# Reading a minibinder's interface with an IrrE-like protein

A histidine of an HExxH motif, the familiar signature of zinc metallopeptidases, marks the binding site on this target, an IrrE N-terminal-like domain-containing protein from Nocardioides. The binder is a 75-residue miniprotein. All structures here are computed, and each swap's effect is inferred from the modelled interface rather than measured.

Target sequence: MREPVRSNHHPWRRFGQLTDWSLRWAELPEGVMGVTCHRSRTVTLAVGMSQAERRCTIAHETEHILRGPVDRAAAAREERIIDRTVAGLLLPRGGEVVDALVSARGHLETAADGLWVDDYLLQVRLATLNASDQLDAARRLAGVLI

Starting binder: MTEEDKEIIEEMSIRNKDGKPYAWPEDKELFEKIVKILKKLKGKISAKEMDAFLSDEENDKRFLELKEKLKKELE

Predicted structure:
Amino acid sequence: MREPVRSNHHPWRRFGQLTDWSLRWAELPEGVMGVTCHRSRTVTLAVGMSQAERRCTIAHETEHILRGPVDRAAAAREERIIDRTVAGLLLPRGGEVVDALVSARGHLETAADGLWVDDYLLQVRLATLNASDQLDAARRLAGVLI
Amino acid sequence: MTEEDKEIIEEMSIRNKDGKPYAWPEDKELFEKIVKILKKLKGKISAKEMDAFLSDEENDKRFLELKEKLKKELE
């Protein structure tokens, strides 16, 4: 069994430095993993998430806290920025991401489990790989998937 | 929907599982449902207390214990 790849980044300790903020859990609507409310300075996490999902979600919500609220018109752009930022923080070495994906024979969920991130965040990171790593992934996966 | 609820929504961000951003007012029903849930919640844990429980894999087991404790004590 492959051990999870851990970065030097520790999302829970980072959140812990935000001493004005609090954490809660709730059953949230389907698909909703976390909510940041700046007005009350609380983060609410969905119950029932995996360890990797919780880790990714608290990292994401911490970025919302650090960046502050934005107008609704900018919200979608802000989410994209935060997604890319968190993906880089949790998966800083693109070569290791490629290795994990190749070892998983291109199965995204398996690779994400090995990298200790959720599927969506892995997809974000793969879209931001440099050209060298993208070509490496494409070449090595063609040998496995065919 | 109250003016207070609108103020909450203006400063609220939602993370979903597949990364699809939710937009106000297009996803109005989702936002209103979340606000209703948040207003019913009792109890919370400070970020500092959480850090003590979630520093590594061993502490992840304690995350579930902390969740149950807070749910039980503050409902």

Every swap is in the binder. Each mutant is made from, and compared with, the working design, meaning the best so far.

## 1. K67R

With K67R, is the binder expected to become less sticky toward the target?

Prediction: No, about equally sticky. In the binder's third helix, lysine rests against the target's V47, while arginine finds no lasting partner. That contact appears dispensable.

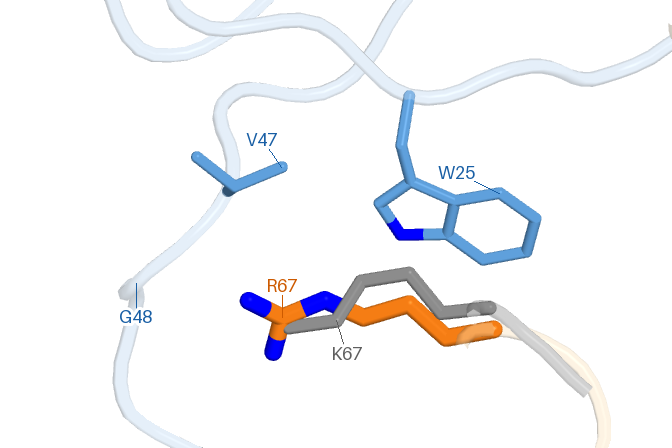
K67R near the target's W25, V47 and G48, with the old side chain gray, the new one orange and target residues blue. The close-ups each come from a single predicted structure, whose polar contacts are dashed; the text counts only contacts that most of the models share.

## 2. E7K, L38W and L54I

Which direction does predicted binding move with E7K, L38W and L54I?

Prediction: Sharply downward, with no reliable pose. Originally, E7 forms a salt bridge with the target's R39, while L38 and L54 lean on the target's T44 and W12. Charge reversal or tryptophan's bulk could be responsible, but the swaps cannot be separated.

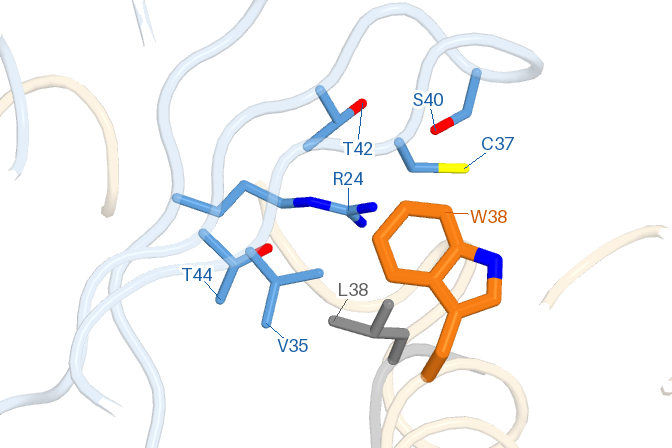
L38W among the target's R24, V35, C37 and T44.

## 3. E7D

Could E7D weaken the modelled interaction?

Prediction: Unlikely; it should stay similar. The shorter acid in the first helix still forms the salt bridge with the target's R39, suggesting that either length serves. Elsewhere, the binder's K17 loses its bridge to the target's E53 without evident cost.

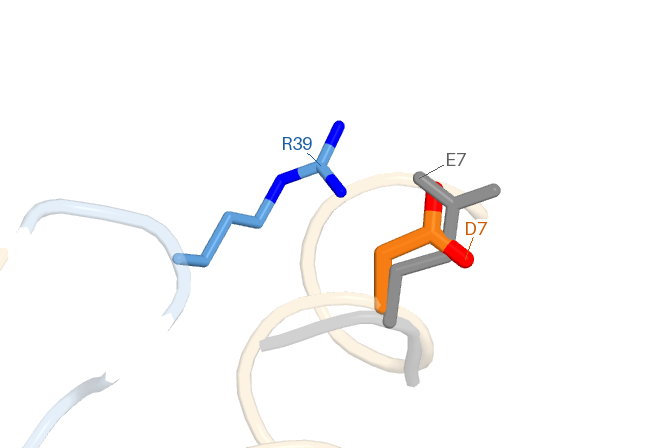
E7D beside the target's R39.

## 4. I14Y, Y22I and K48L

Do I14Y, Y22I and K48L give tighter, looser or the same predicted binding?

Prediction: Much looser, and the binder's placement becomes uncertain. I14, in the binder's strand, sits against the target's V32, whereas loop residues Y22 and K48 only graze the target. Tyrosine may crowd the strand, though no swap is tested alone.

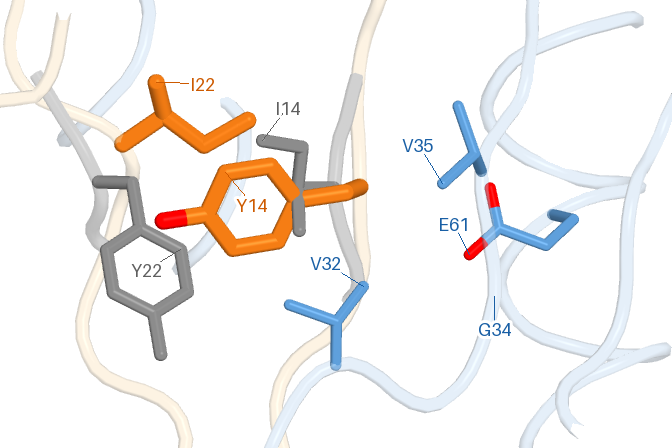
I14Y and Y22I with the target's V32, G34, V35 and E61.

## 5. K44R, K48Y and F63M

What is the call on K44R, K48Y and F63M: keep, cut or indifferent?

Prediction: Indifferent; binding is about flat. Loop residue K44 lies against the target's S22 and R24. Arginine hydrogen-bonds to that serine but brings positive charge near R24, perhaps an even trade. Methionine preserves phenylalanine's contacts with the target's W25 and R54, and Y48 makes no stable contact.

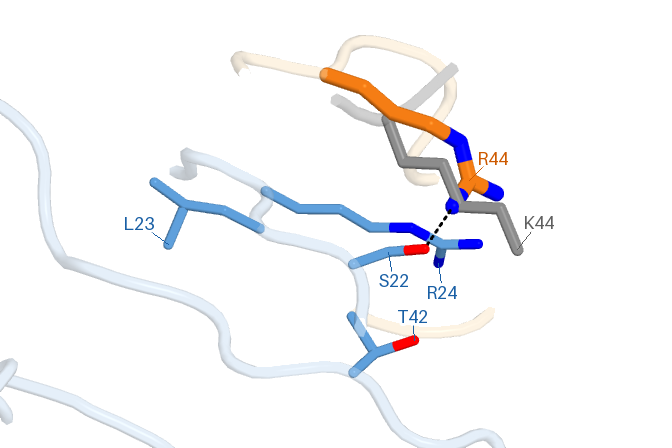
K44R near the target's S22, L23, R24 and T42.

## 6. E11Y, N16F and D18A

Does the mutant with E11Y, N16F and D18A gain or lose predicted affinity?

Prediction: It loses a great deal, leaving no trustworthy pose. E11 originally hydrogen-bonds to the backbone of the target's H38 and R39, while N16 and D18 make only glancing contact. New aromatic rings at both ends of the binder's strand might upset its alignment, but the cause is unresolved.

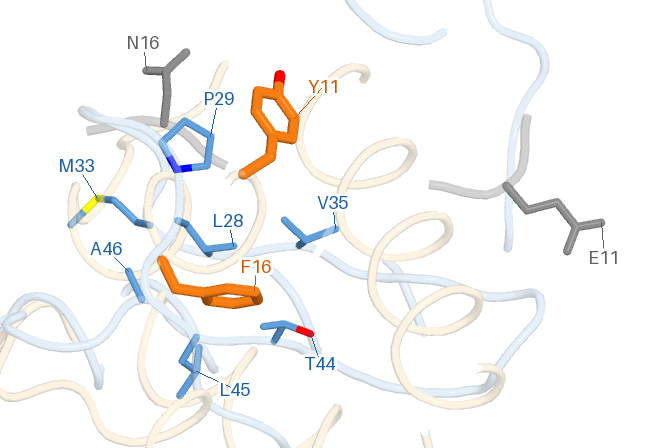
E11Y and N16F, laid onto the earlier design's pose, with the target's L28, P29, M33 and V35.

## 7. L41A

Does L41A make the modelled binder less sticky?

Prediction: No, it becomes stickier, and L41A enters the working design. Leucine in this loop touches the target's R24 and A26, and alanine retains only R24. The contacts do not explain the gain; perhaps a smaller side chain lets the loop settle more comfortably.

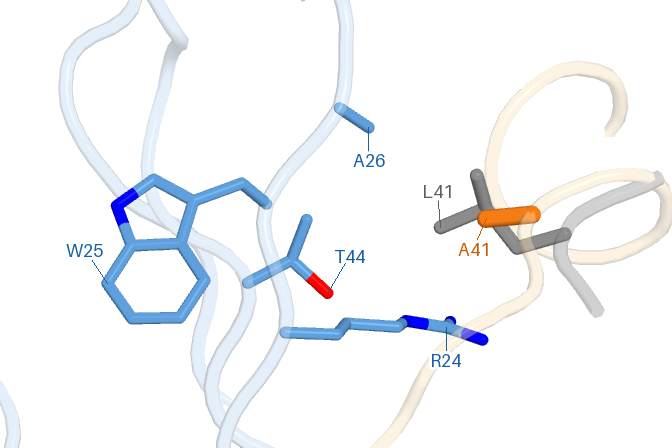
L41A beside the target's R24, W25, A26 and T44.

## 8. E7Q, R15Y and F63Y

Which way does computed binding go with E7Q, R15Y and F63Y?

Prediction: Downward. Tyrosine at 15 preserves the backbone pairing with the target's M33 and G34, but loses arginine's hydrogen bond to the target's T57 and salt bridge to its D118. Q7 reduces the bridge with the target's R39 to a hydrogen bond. The lost charge pairs plausibly outweigh Y63's contacts with the target's W25 and R54.

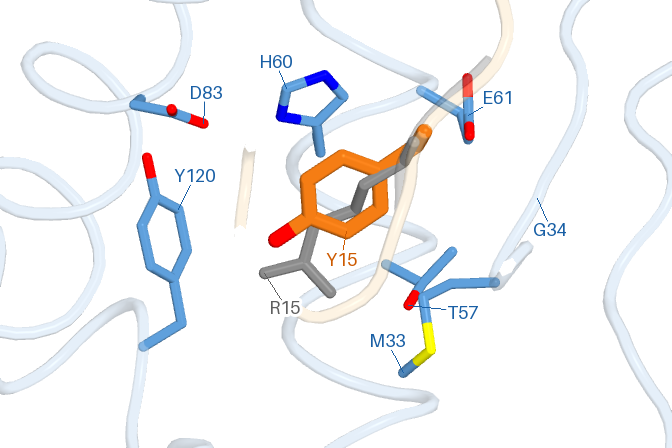
R15Y among the target's M33, G34, T57 and H60.

## 9. P21W, W24Q and K48L

Could P21W, W24Q and K48L weaken the predicted interaction?

Prediction: Yes, they likely weaken it greatly. Tryptophan at 21 adds the target's A75 to proline's contacts with A76 and E79. However, Q24 abandons the target's R72, and L48 has no lasting partner. Losing the ring at 24 or proline's rigidity may unsettle the loop, though neither is isolated.

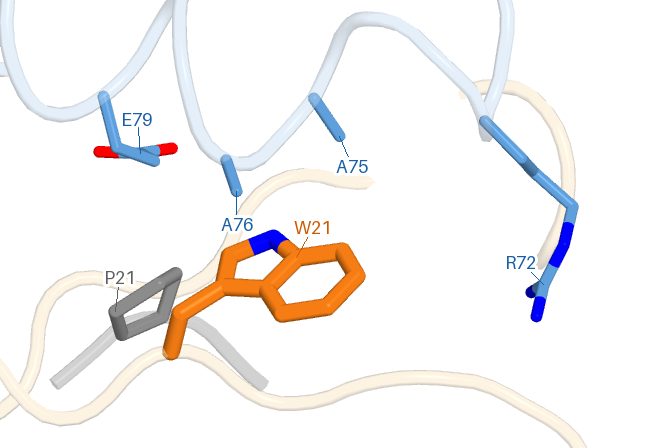
P21W against the target's R72, A75, A76 and E79.

## 10. R15L

What is the verdict on R15L: tighter, looser or the same modelled binding?

Prediction: Far looser, with no dependable pose. From the binder's strand, arginine reaches past the target's C56, T57 and H60 to pair with its D118. Leucine offers neither that reach nor the charge. Together with the R15Y mutant, this suggests a pocket suited to a long, basic side chain.

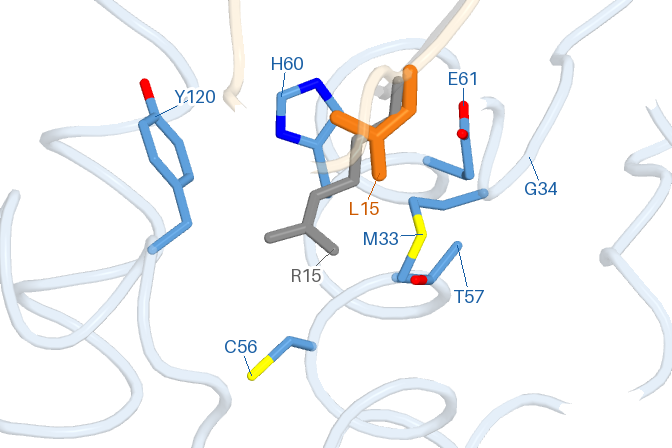
R15L among the target's C56, T57, H60 and E61.

## 11. I9V

Is I9V a keep, a cut or a matter of indifference?

Prediction: Indifferent; binding hardly moves. Both residues, in the first helix, merely brush the target's R72, so trimming a methyl group probably removes little from the interface.

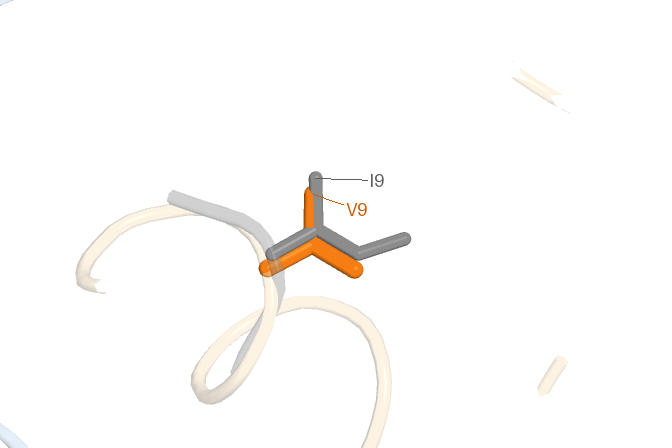
I9V, with no target residue close enough to be drawn.

## 12. K67V

Does K67V gain or lose computed affinity against the working design?

Prediction: Neither; affinity is roughly conserved. Lysine has no stable target contact in this design, and valine meets the target's W25. With lysine, arginine and valine performing alike, this position seems permissive.

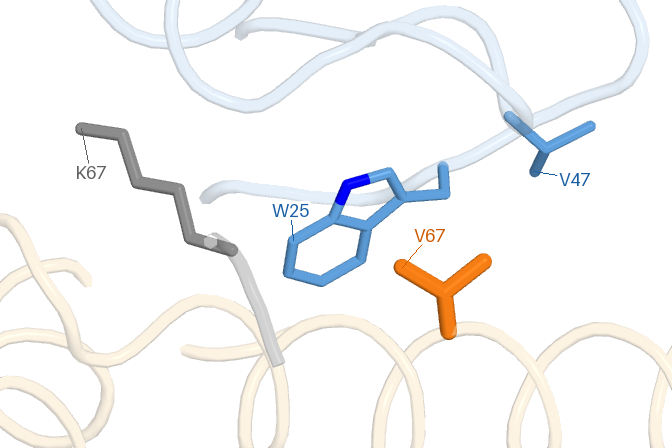
K67V near the target's W25 and V47, with the old binder laid onto the new pose.

## 13. A47Y

With A47Y, is the binder expected to be less sticky?

Prediction: Yes, less sticky. This loop alanine nestles against the target's F15 and G16 and forms a backbone hydrogen bond with its W21. Tyrosine gives these up and touches the target's T19 instead, probably because the ring cannot fit where the methyl group sits.

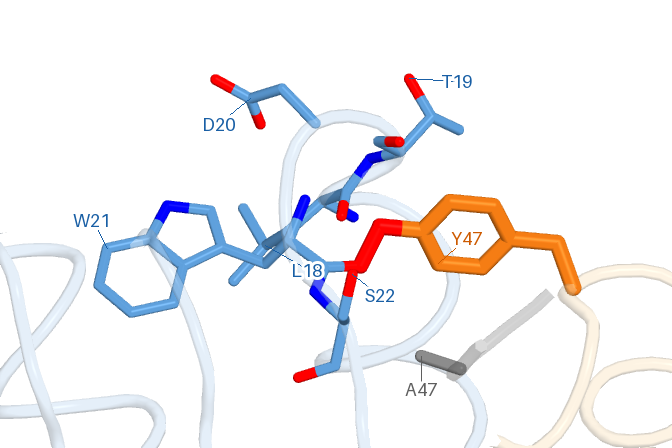
A47Y near the target's L18, T19 and W21, with the old binder laid onto the new pose.

## 14. N16M

Which direction does predicted binding move with N16M?

Prediction: Strongly upward, and N16M joins L41A in the working design. Asparagine only skims the target's G31 and M33, while methionine settles against its V32. The binder's R15 also gains contact with the target's M33, and the binder's Y22 hydrogen-bonds to the target's E79. A flexible, nonpolar side chain seems to seat the strand better; rigid phenylalanine may not, though it is only tested alongside other swaps.

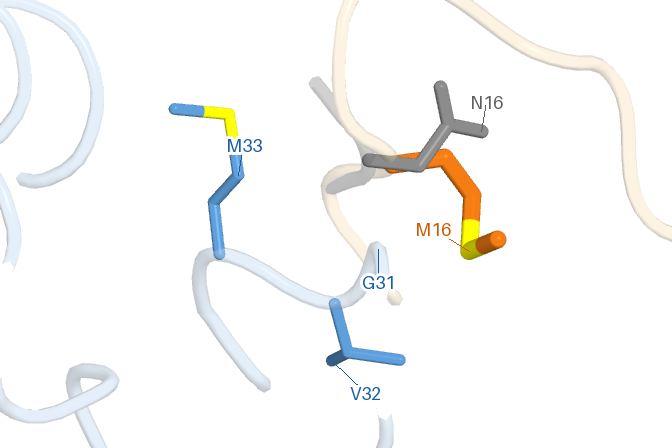
N16M beside the target's G31, V32 and M33.

## 15. E11L, Y22F and E57R

Could E11L, Y22F and E57R weaken the modelled interaction?

Prediction: Yes, probably by a lot. L11 keeps the backbone bond to the target's H38 but loses glutamate's bond to the R39 backbone. F22 lacks the hydroxyl that bonds to the target's E79. R57, replacing a largely unengaged glutamate, touches the target's Q51 and W116 but approaches the positive charge of its R2. Any of these could contribute.

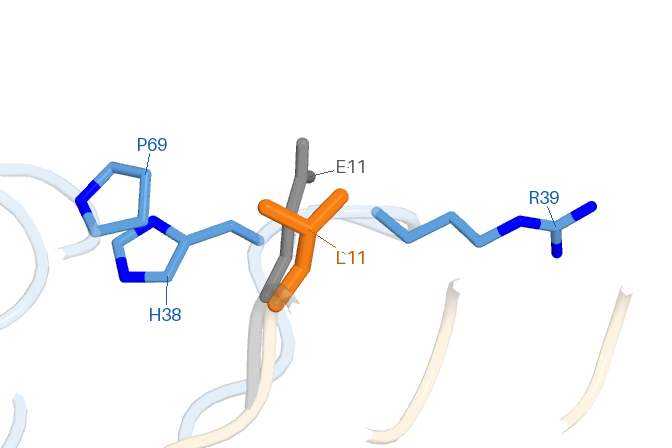
E11L near the target's H38, R39 and P69.

## 16. E10M, K33E and S46P

Do E10M, K33E and S46P give tighter, looser or the same computed binding?

Prediction: Tighter, and all three are carried forward. M10 lies against the target's R72, and E33 against its P29, where the old residues make only faint contact. P46, like serine, grazes the target's W21 and S22, but may stiffen the binder's loop. No single swap can claim the credit.

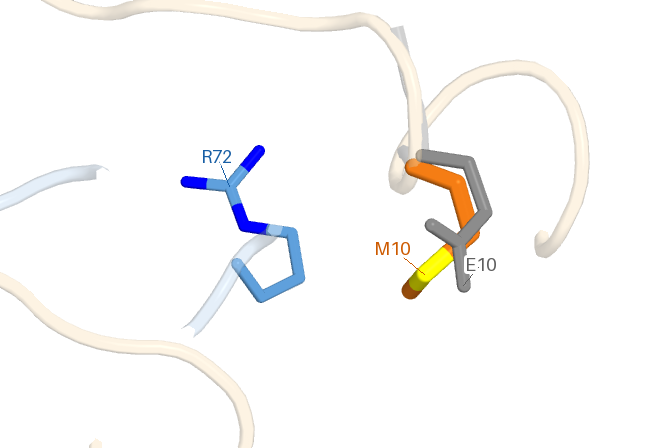
E10M beside the target's R72.

## 17. I9F

What is the call on I9F: keep, cut or indifferent?

Prediction: Cut; binding worsens. The backbone of I9 now hydrogen-bonds to the target's R72. With phenylalanine that bond disappears, as does the contact between the binder's F31 and the same arginine. Since valine is tolerated earlier, the ring's bulk may be shifting the first helix.

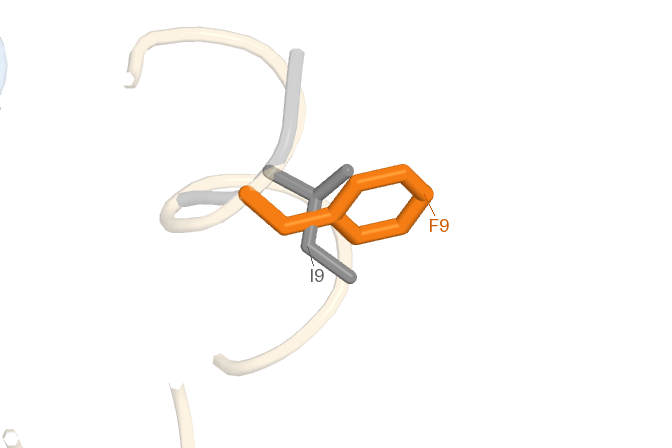
I9F, with no target residue near enough to be shown.

## 18. K71R

Does K71R gain or lose predicted affinity?

Prediction: Neither; it stays about level. Lysine, late in the third helix, rests on the target's W25, which arginine only brushes. This peripheral contact seems to matter little.

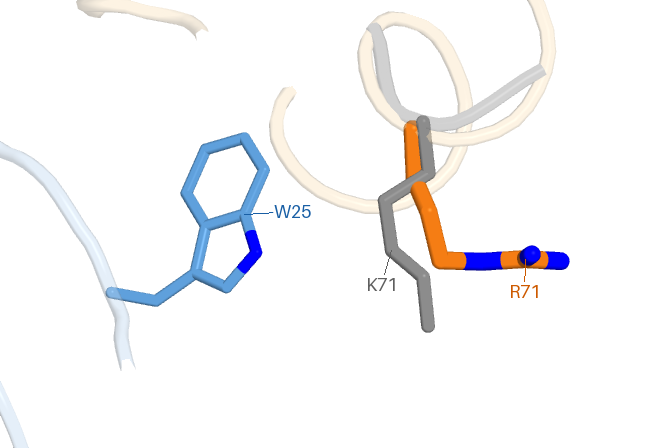
K71R near the target's W25.

## 19. P46I

Does P46I leave the modelled binder less sticky?

Prediction: Yes, much less sticky. Proline skims the target's W21 and S22, and isoleucine its L23, so direct contacts hardly explain the drop. Farther along, the binder's D60 loses its hydrogen bond to the target's Q51. As serine also serves here, a bulky, branched side chain may distort the loop.

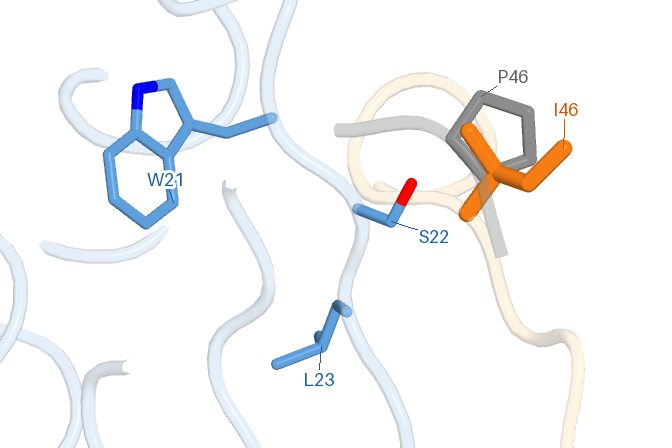
P46I near the target's W21, S22 and L23.

## The resulting design

The best design is mutant 16, carrying E10M, N16M, K33E, L41A and S46P. It is predicted to bind far better than the starting binder, with a confidently modelled interface.

Final binder: MTEEDKEIIMEMSIRMKDGKPYAWPEDKELFEEIVKILKKAKGKIPAKEMDAFLSDEENDKRFLELKEKLKKELE

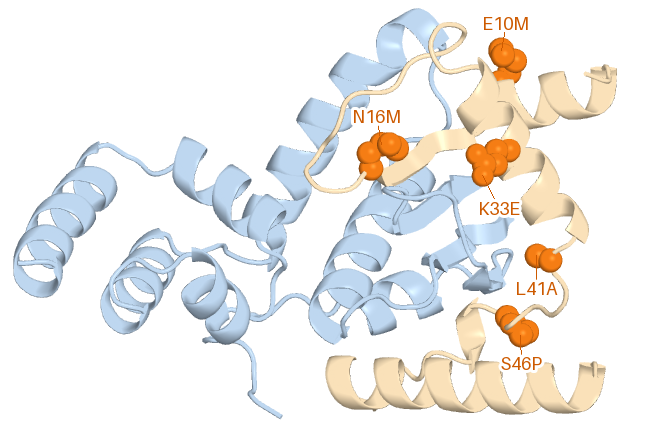
The whole final complex, with the target pale blue, the binder pale orange and the side chains that differ from the start as orange spheres.

## What this target wants from a binder

The predictions favor a binder strand that pairs with the target's backbone from M33 to T36. It should carry arginine at 15, reaching the target's T57 and D118, and a flexible, nonpolar methionine at 16 against the target's V32. In the final model, the binder's I34 and I37 also cover the nonpolar patch around the target's P29.

A second anchor is the binder's loop along the target's W21 to R24. There the predictions favor alanine at 41 and 47, and proline or serine at 46. Either acid at binder position 7 can pair with the target's R39. Retaining the binder's W24 against the target's R72, and its Y22 against the target's E79, looks prudent, although both are changed only in combinations. Binder positions 67 and 71 tolerate the swaps tried.

The predictions argue against replacing the binder's R15, placing an aromatic ring at 9 or 47, or putting isoleucine at 46.